Swapping side chains on a minibinder against a stage 0 sporulation protein A homolog

The starting design is an 89-residue helical minibinder that lays its second and third helices against a stage 0 sporulation protein A homolog from Eubacteriales, or possibly one domain of it. All structures and binding outcomes here are computed, and none is backed by experiment.

Target sequence: MRILICDDDLSITQSLSQIIKTYFNKKKVNNLDIITFNDGDSLLSDKSQKDIVFLDVEMPGFDGIYVGNELKKQNESVIIFIVTSYLEYLDAAMRFHVFRYLSKPIDKRKR

Starting binder: MSKFRKKVEKLLEELIELMKKLGVSEEAIKKPKAFIRAASEALGKNVKNSKDEENRKTLKFFEEFHIEILRSEVARLKEILEEQEEEEQ

Structure prediction before any mutation:
Amino acid sequence: MRILICDDDLSITQSLSQIIKTYFNKKKVNNLDIITFNDGDSLLSDKSQKDIVFLDVEMPGFDGIYVGNELKKQNESVIIFIVTSYLEYLDAAMRFHVFRYLSKPIDKRKR
Amino acid sequence: MSKFRKKVEKLLEELIELMKKLGVSEEAIKKPKAFIRAASEALGKNVKNSKDEENRKTLKFFEEFHIEILRSEVARLKEILEEQEEEEQ
Repeated sequence: MRILICDDDLSITQSLSQIIKTYFNKKKVNNLDIITFNDGDSLLSDKSQKDIVFLDVEMPGFDGIYVGNELKKQNESVIIFIVTSYLEYLDAAMRFHVFRYLSKPIDKRKR
Repeated sequence: MSKFRKKVEKLLEELIELMKKLGVSEEAIKKPKAFIRAASEALGKNVKNSKDEENRKTLKFFEEFHIEILRSEVARLKEILEEQEEEEQ
């Protein structure tokens, strides 16, 4: 199974890749092929099968609708997770600084 | 509706309520809501249609992963809202 992570921030692609690897290693799943991309053009130009895509739509010049449509042409069953949806939710809050955030697959051991 | 989809919808309702309490407009909620639902539908279809048992098990773990992400987002928004209320005291 092939997992693609597309974000222009290296710290985010590294962190999310590690979260996924750690989570699935605990489940004894070893058939994951994780590949990272720093821009939408390199993601779409990749010829590999795309089963699951973690996609940052806040990258400059990035048309998420266009990219999503192109990914579905390559694989109708592609599963797309939006990495930055949380930050989009908070933009209207006016009281919070917009920040990049990674959703963790496992809750924090403590609050 | 599957057990997985019911869990997603319950968490999505909680998430939307929290976003509204934080001042997120209905317009700003539409896109994230649609993305979460689309991911859930695609996961469910892939589990149903998978003929490879190893791949199906992996996809079921992605359903669990998706649920854990949503739970984490709900918890985080609750924490932010709680901090906001403390600052207003």

On binder helix 2, F35, A39, A42 and L43 cover the target strand carrying I79, F81 and I82. On helix 3, F61, F62 and F65 meet a hydrophobic patch around target Y23, F24 and F54, with polar contacts to target K27 and N31 alongside.

Round 1 is N55M, and next to the starting design the variant is predicted to bind worse. Binder N55 hydrogen bonds to target N31, while the methionine version has no reliable pose. Methionine lacks the amide that makes this bond, which may explain the loss.

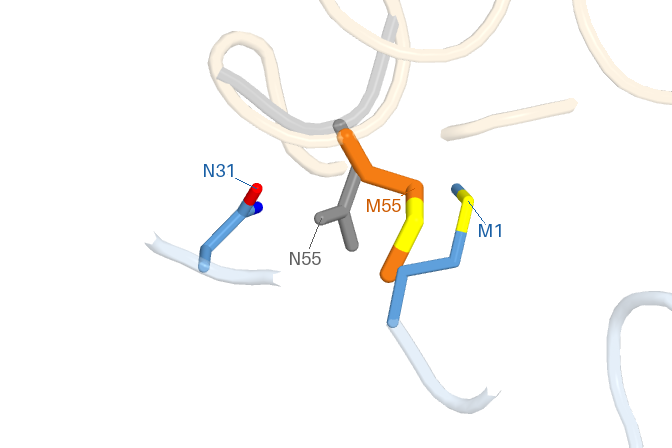
Binder swap N55M laid onto the earlier pose, with the old side chain in gray, the new one in orange and target M1 and N31 in blue. The close-ups each come from a single predicted structure, whose polar contacts are dashed; some don't hold up in repeat predictions, and the text doesn't count them.

In round 2, L77Q+E88K is predicted to engage the target far less strongly than the start. Binder L77 only grazes target L90, binder E88 has no steady partner, and the variant cannot be placed with confidence. Those contacts don't explain so large a drop.

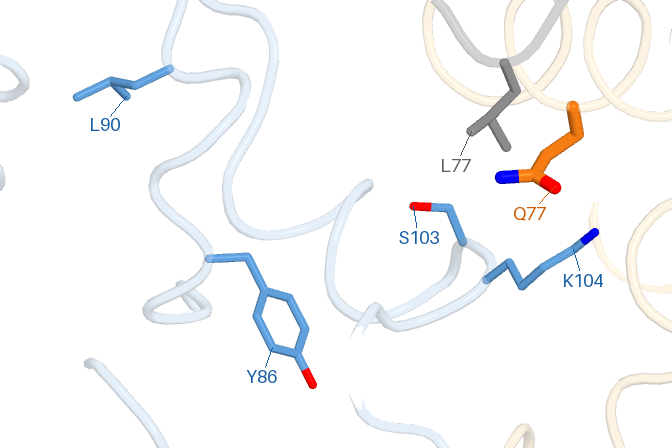
Binder swap L77Q with target Y86, L90, S103 and K104.

For L43Y+E88Q, round 3, the modelled interface binds far worse, and no dependable pose emerges. Binder L43 normally rests on target I79 and F81, where a bulkier tyrosine may not fit, though the second swap could contribute.

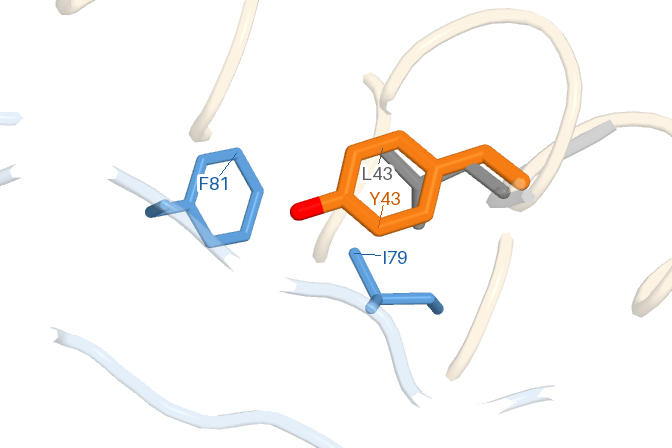
Binder swap L43Y laid onto the earlier pose, with target I79 and F81.

Round 4 tries E64N+R76F, which is predicted to bind worse than the start. Binder position 64 trades its salt bridge with target K27 for a slight touch on Y23. Position 76 leaves target Y86 and Y101 and just reaches V98. The pose shifts and helix 2 gains packing on target I65 and I80, apparently too little to compensate.

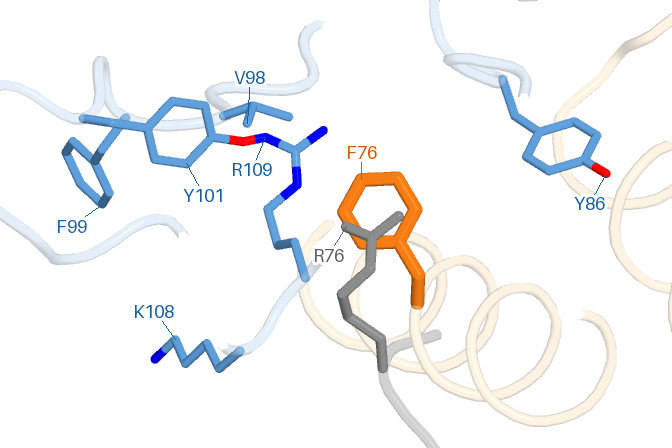
Binder swap R76F with target residues including Y86, V98 and Y101.

In round 5, F35N+F62M is predicted to engage the target more strongly than the start, and it becomes the best design so far. Binder N35 still lies against target I82. Binder F62 had spanned target M1, I3, F24, I52, F54 and F81, and M62 keeps F24, I52 and F81 in a shifted pose. Binder L43 also loses target F81, and binder F65 loses target F54, so broader packing is not automatically better. Flexible methionine may let the helices settle more comfortably, but neither swap can be credited alone.

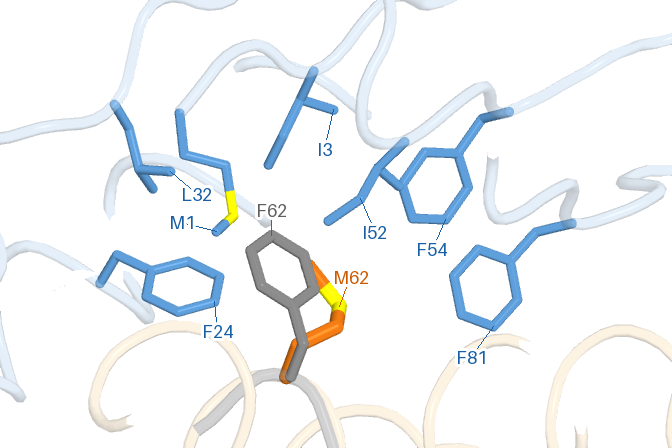
Binder swap F62M with target M1, I3, F24, L32, I52, F54 and F81.

With N35R+R76Y added in round 6, the interface is predicted to bind far worse. Beforehand, binder N35 sits against target I82 and binder R76 skims target F99, S103 and K104. Afterward there is no trustworthy pose. A long, charged arginine beside that isoleucine is a plausible problem, but the tyrosine may share the blame.

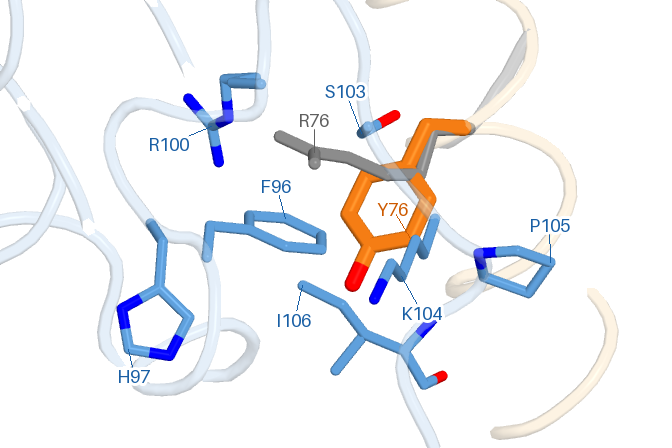
Binder swap R76Y laid onto the earlier pose, with target residues including F96, S103, K104 and I106.

Round 7 is L43Y+F65V, and next to the best design so far it is predicted to bind far worse. Binder L43 had covered target I79, and binder F65 had reached target I19, I20, Y23 and L102, but the variant's placement is uncertain. Valine is probably too short to replace that ring, although L43Y also featured in an earlier large drop.

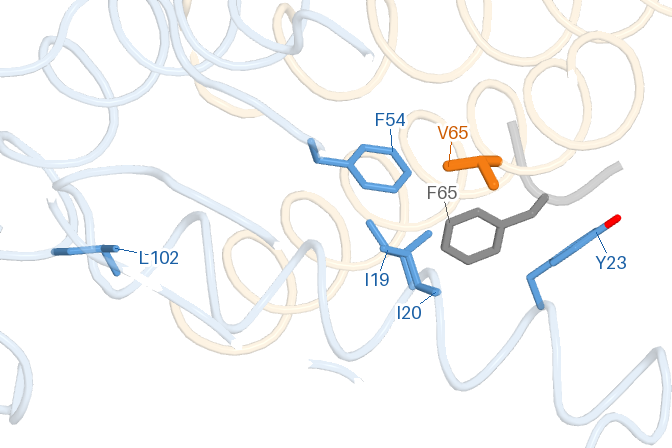
Binder swap F65V with target I19, I20, Y23, F54 and L102.

In round 8, E83A is expected to engage the target about as strongly as the best design so far. Neither side chain makes a lasting target contact, which fits the tie, and the swap is not kept.

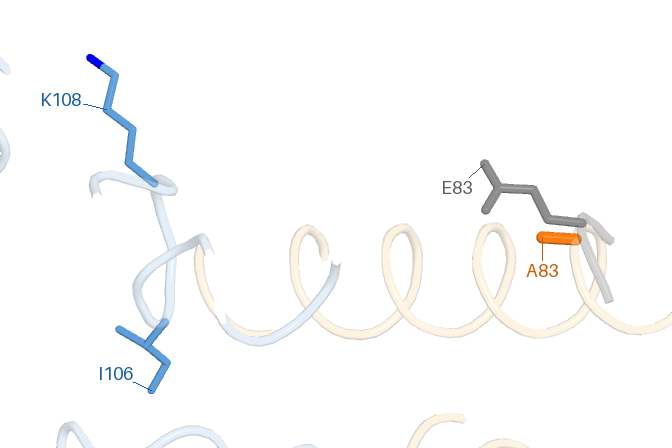
Binder swap E83A with target I106 and K108.

For F61V, round 9, the computed interface binds better, and the swap is carried forward. Valine keeps the contacts with target F24, K27 and V29, and packs against target Y23 where phenylalanine had a backbone hydrogen bond. As the pose shifts, binder F65 loses its own backbone bond to target Y23 and gains packing on F24. The smaller side chain probably lets helix 3 seat more snugly on this hydrophobic surface.

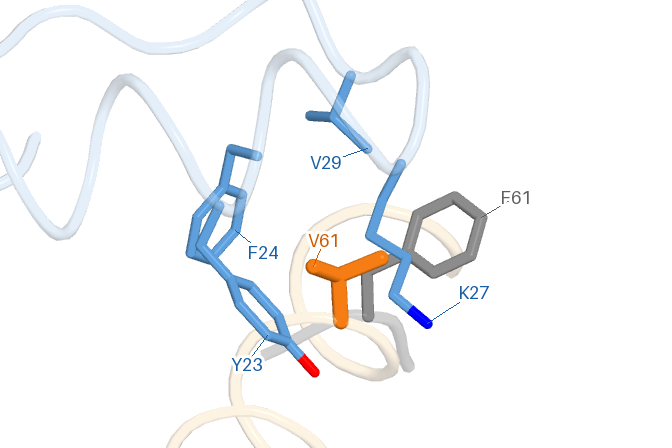
Binder swap F61V with target Y23, F24, K27 and V29.

Round 10 tries A39M, which is predicted to bind worse than the round 9 design. Either side chain meets target F81, but with methionine the pose moves and binder P32 loses target S85. The extra bulk may prop helix 2 away from the target.

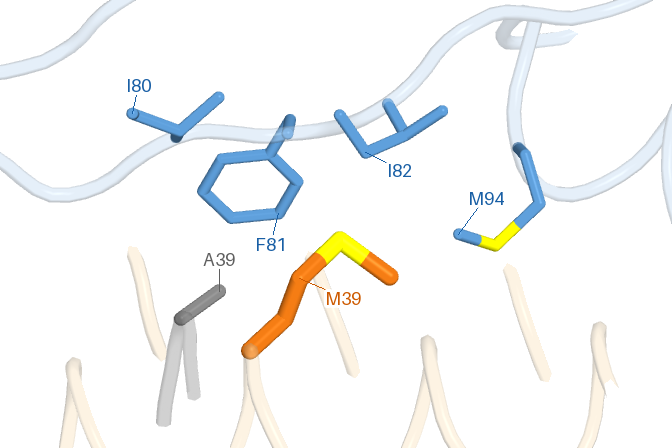
Binder swap A39M with target I80, F81, I82 and M94.

In round 11, E73D is modelled as engaging the target about as strongly as the best design so far. The shorter acid lies against target Y86 instead of L90, seemingly an even trade, and the binder keeps E73.

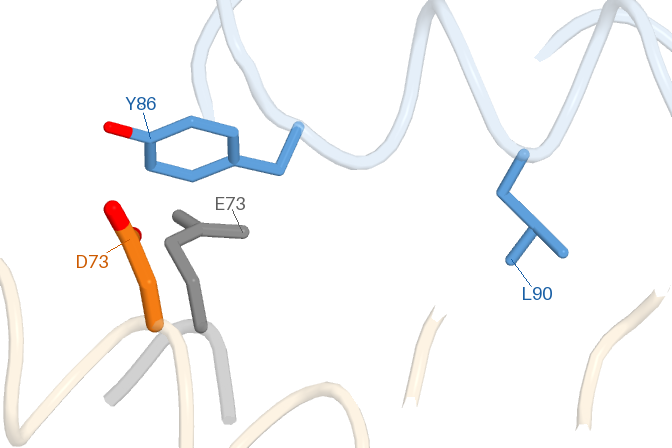
Binder swap E73D with target Y86 and L90.

For V61F+Q84M, round 12, the predicted interface binds worse. Binder F61 and F65 regain their backbone bonds to target Y23, while F65 comes off target F24. Binder position 84 loses a faint touch on target F96. Because this mirrors round 9, the returning phenylalanine is the likelier cause.

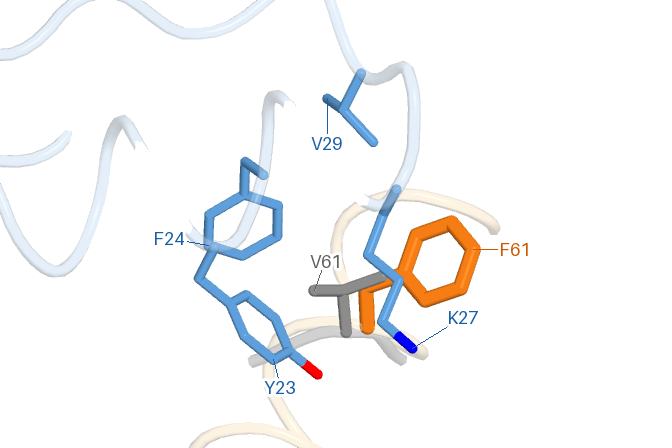
Binder swap V61F with target Y23, F24, K27 and V29.

Round 13 is A28G, and next to the best design so far it is predicted to bind about equally well. Binder A28 has no regular target contact, and glycine merely brushes target Y89 in a shifted pose. Alanine stays.

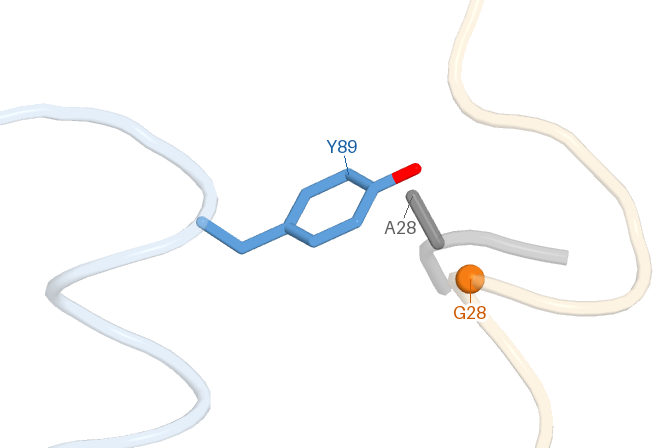
Binder swap A28G with target Y89.

In round 14, R56K is expected to engage the target about as strongly as the best design so far. The positive charge is preserved and neither residue holds a target contact, so the tie is unsurprising. The swap is dropped.

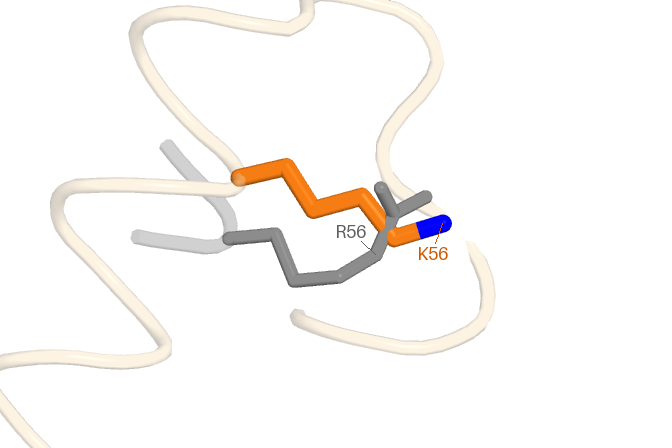
Binder swap R56K, with no target residue near enough to draw.

For K57R, round 15, the modelled interface binds much the same. Lysine hydrogen bonds to the backbone of target K28 and leans on V29, while arginine bonds to the backbone of target K27. Either long donor seems to serve, and lysine is retained.

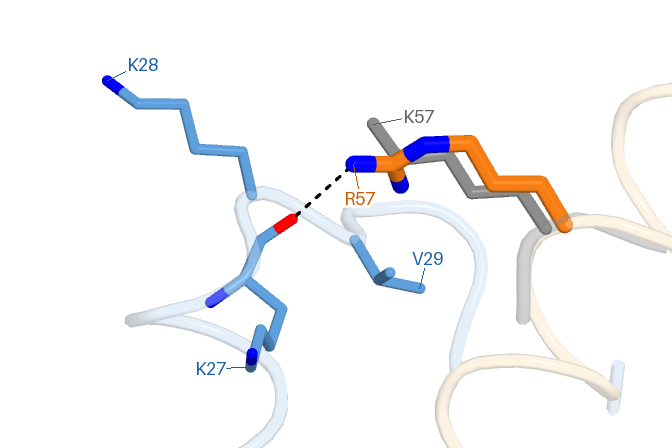
Binder swap K57R with target K27, K28 and V29.

Round 16 tries E64I+E88A, which is predicted to bind worse than the best design so far. Isoleucine cannot form the salt bridge with target K27 and only grazes Y23, while binder position 88 has no steady contact either way. The pose shifts, so binder E73 gains target Y89, but binder P32 and I36 lose target S85 and Y86 respectively. As in round 4, the missing charge pair is a reasonable suspect.

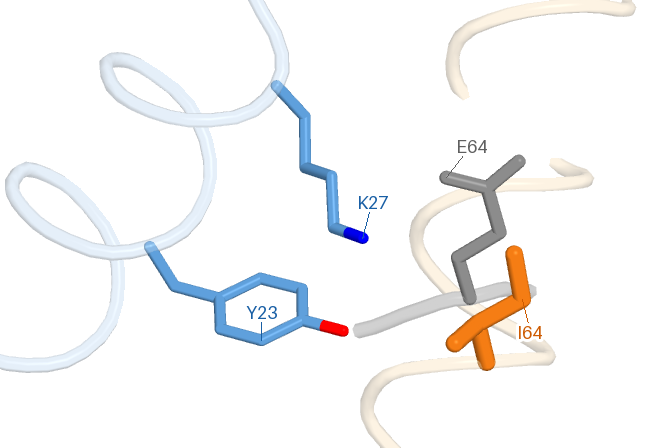
Binder swap E64I with target Y23 and K27.

The overall best is the round 9 design, carrying F35N+F61V+F62M. It is predicted to bind far better than the start, and its interface is modelled with confidence.

Final binder: MSKFRKKVEKLLEELIELMKKLGVSEEAIKKPKANIRAASEALGKNVKNSKDEENRKTLKVMEEFHIEILRSEVARLKEILEEQEEEEQ

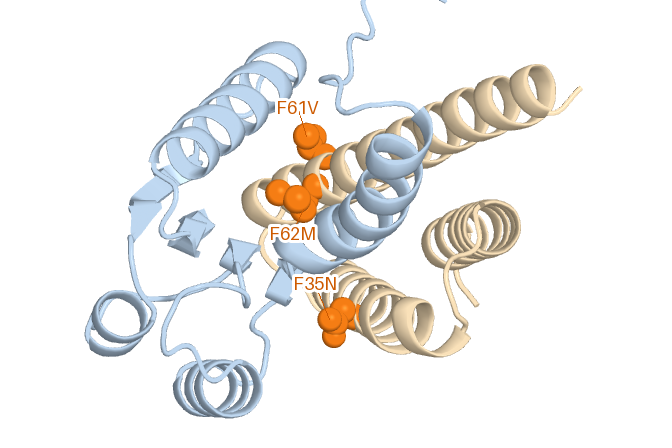
The final complex, with the target in pale blue, the binder in pale orange and the side chains changed by F35N+F61V+F62M as orange spheres.

The predictions favor a binder whose helix 3 covers the hydrophobic patch around target Y23, F24, I52, F54 and F81 without crowding it. That means a compact valine at binder position 61, beside flexible M62 and aromatic F65. On helix 2 they favor small A39 and aliphatic L43 over target F81 and I79, plus polar N35, which hydrogen bonds to target S85 in the final model. N35 and M62 are supported only as a pair.

Around that core, the predictions favor an amide at binder position 55 for target N31 and an acid at 64 for target K27, though 64 is never changed alone. They tolerate the modest swaps tried at binder positions 28, 56, 57, 73 and 83. They argue most directly against methionine at 39 or 55 and phenylalanine at 61. On the weaker evidence of paired swaps, they also discourage N35R, L43Y, F65V, L77Q, aromatics at 76 and removing the acid at 88.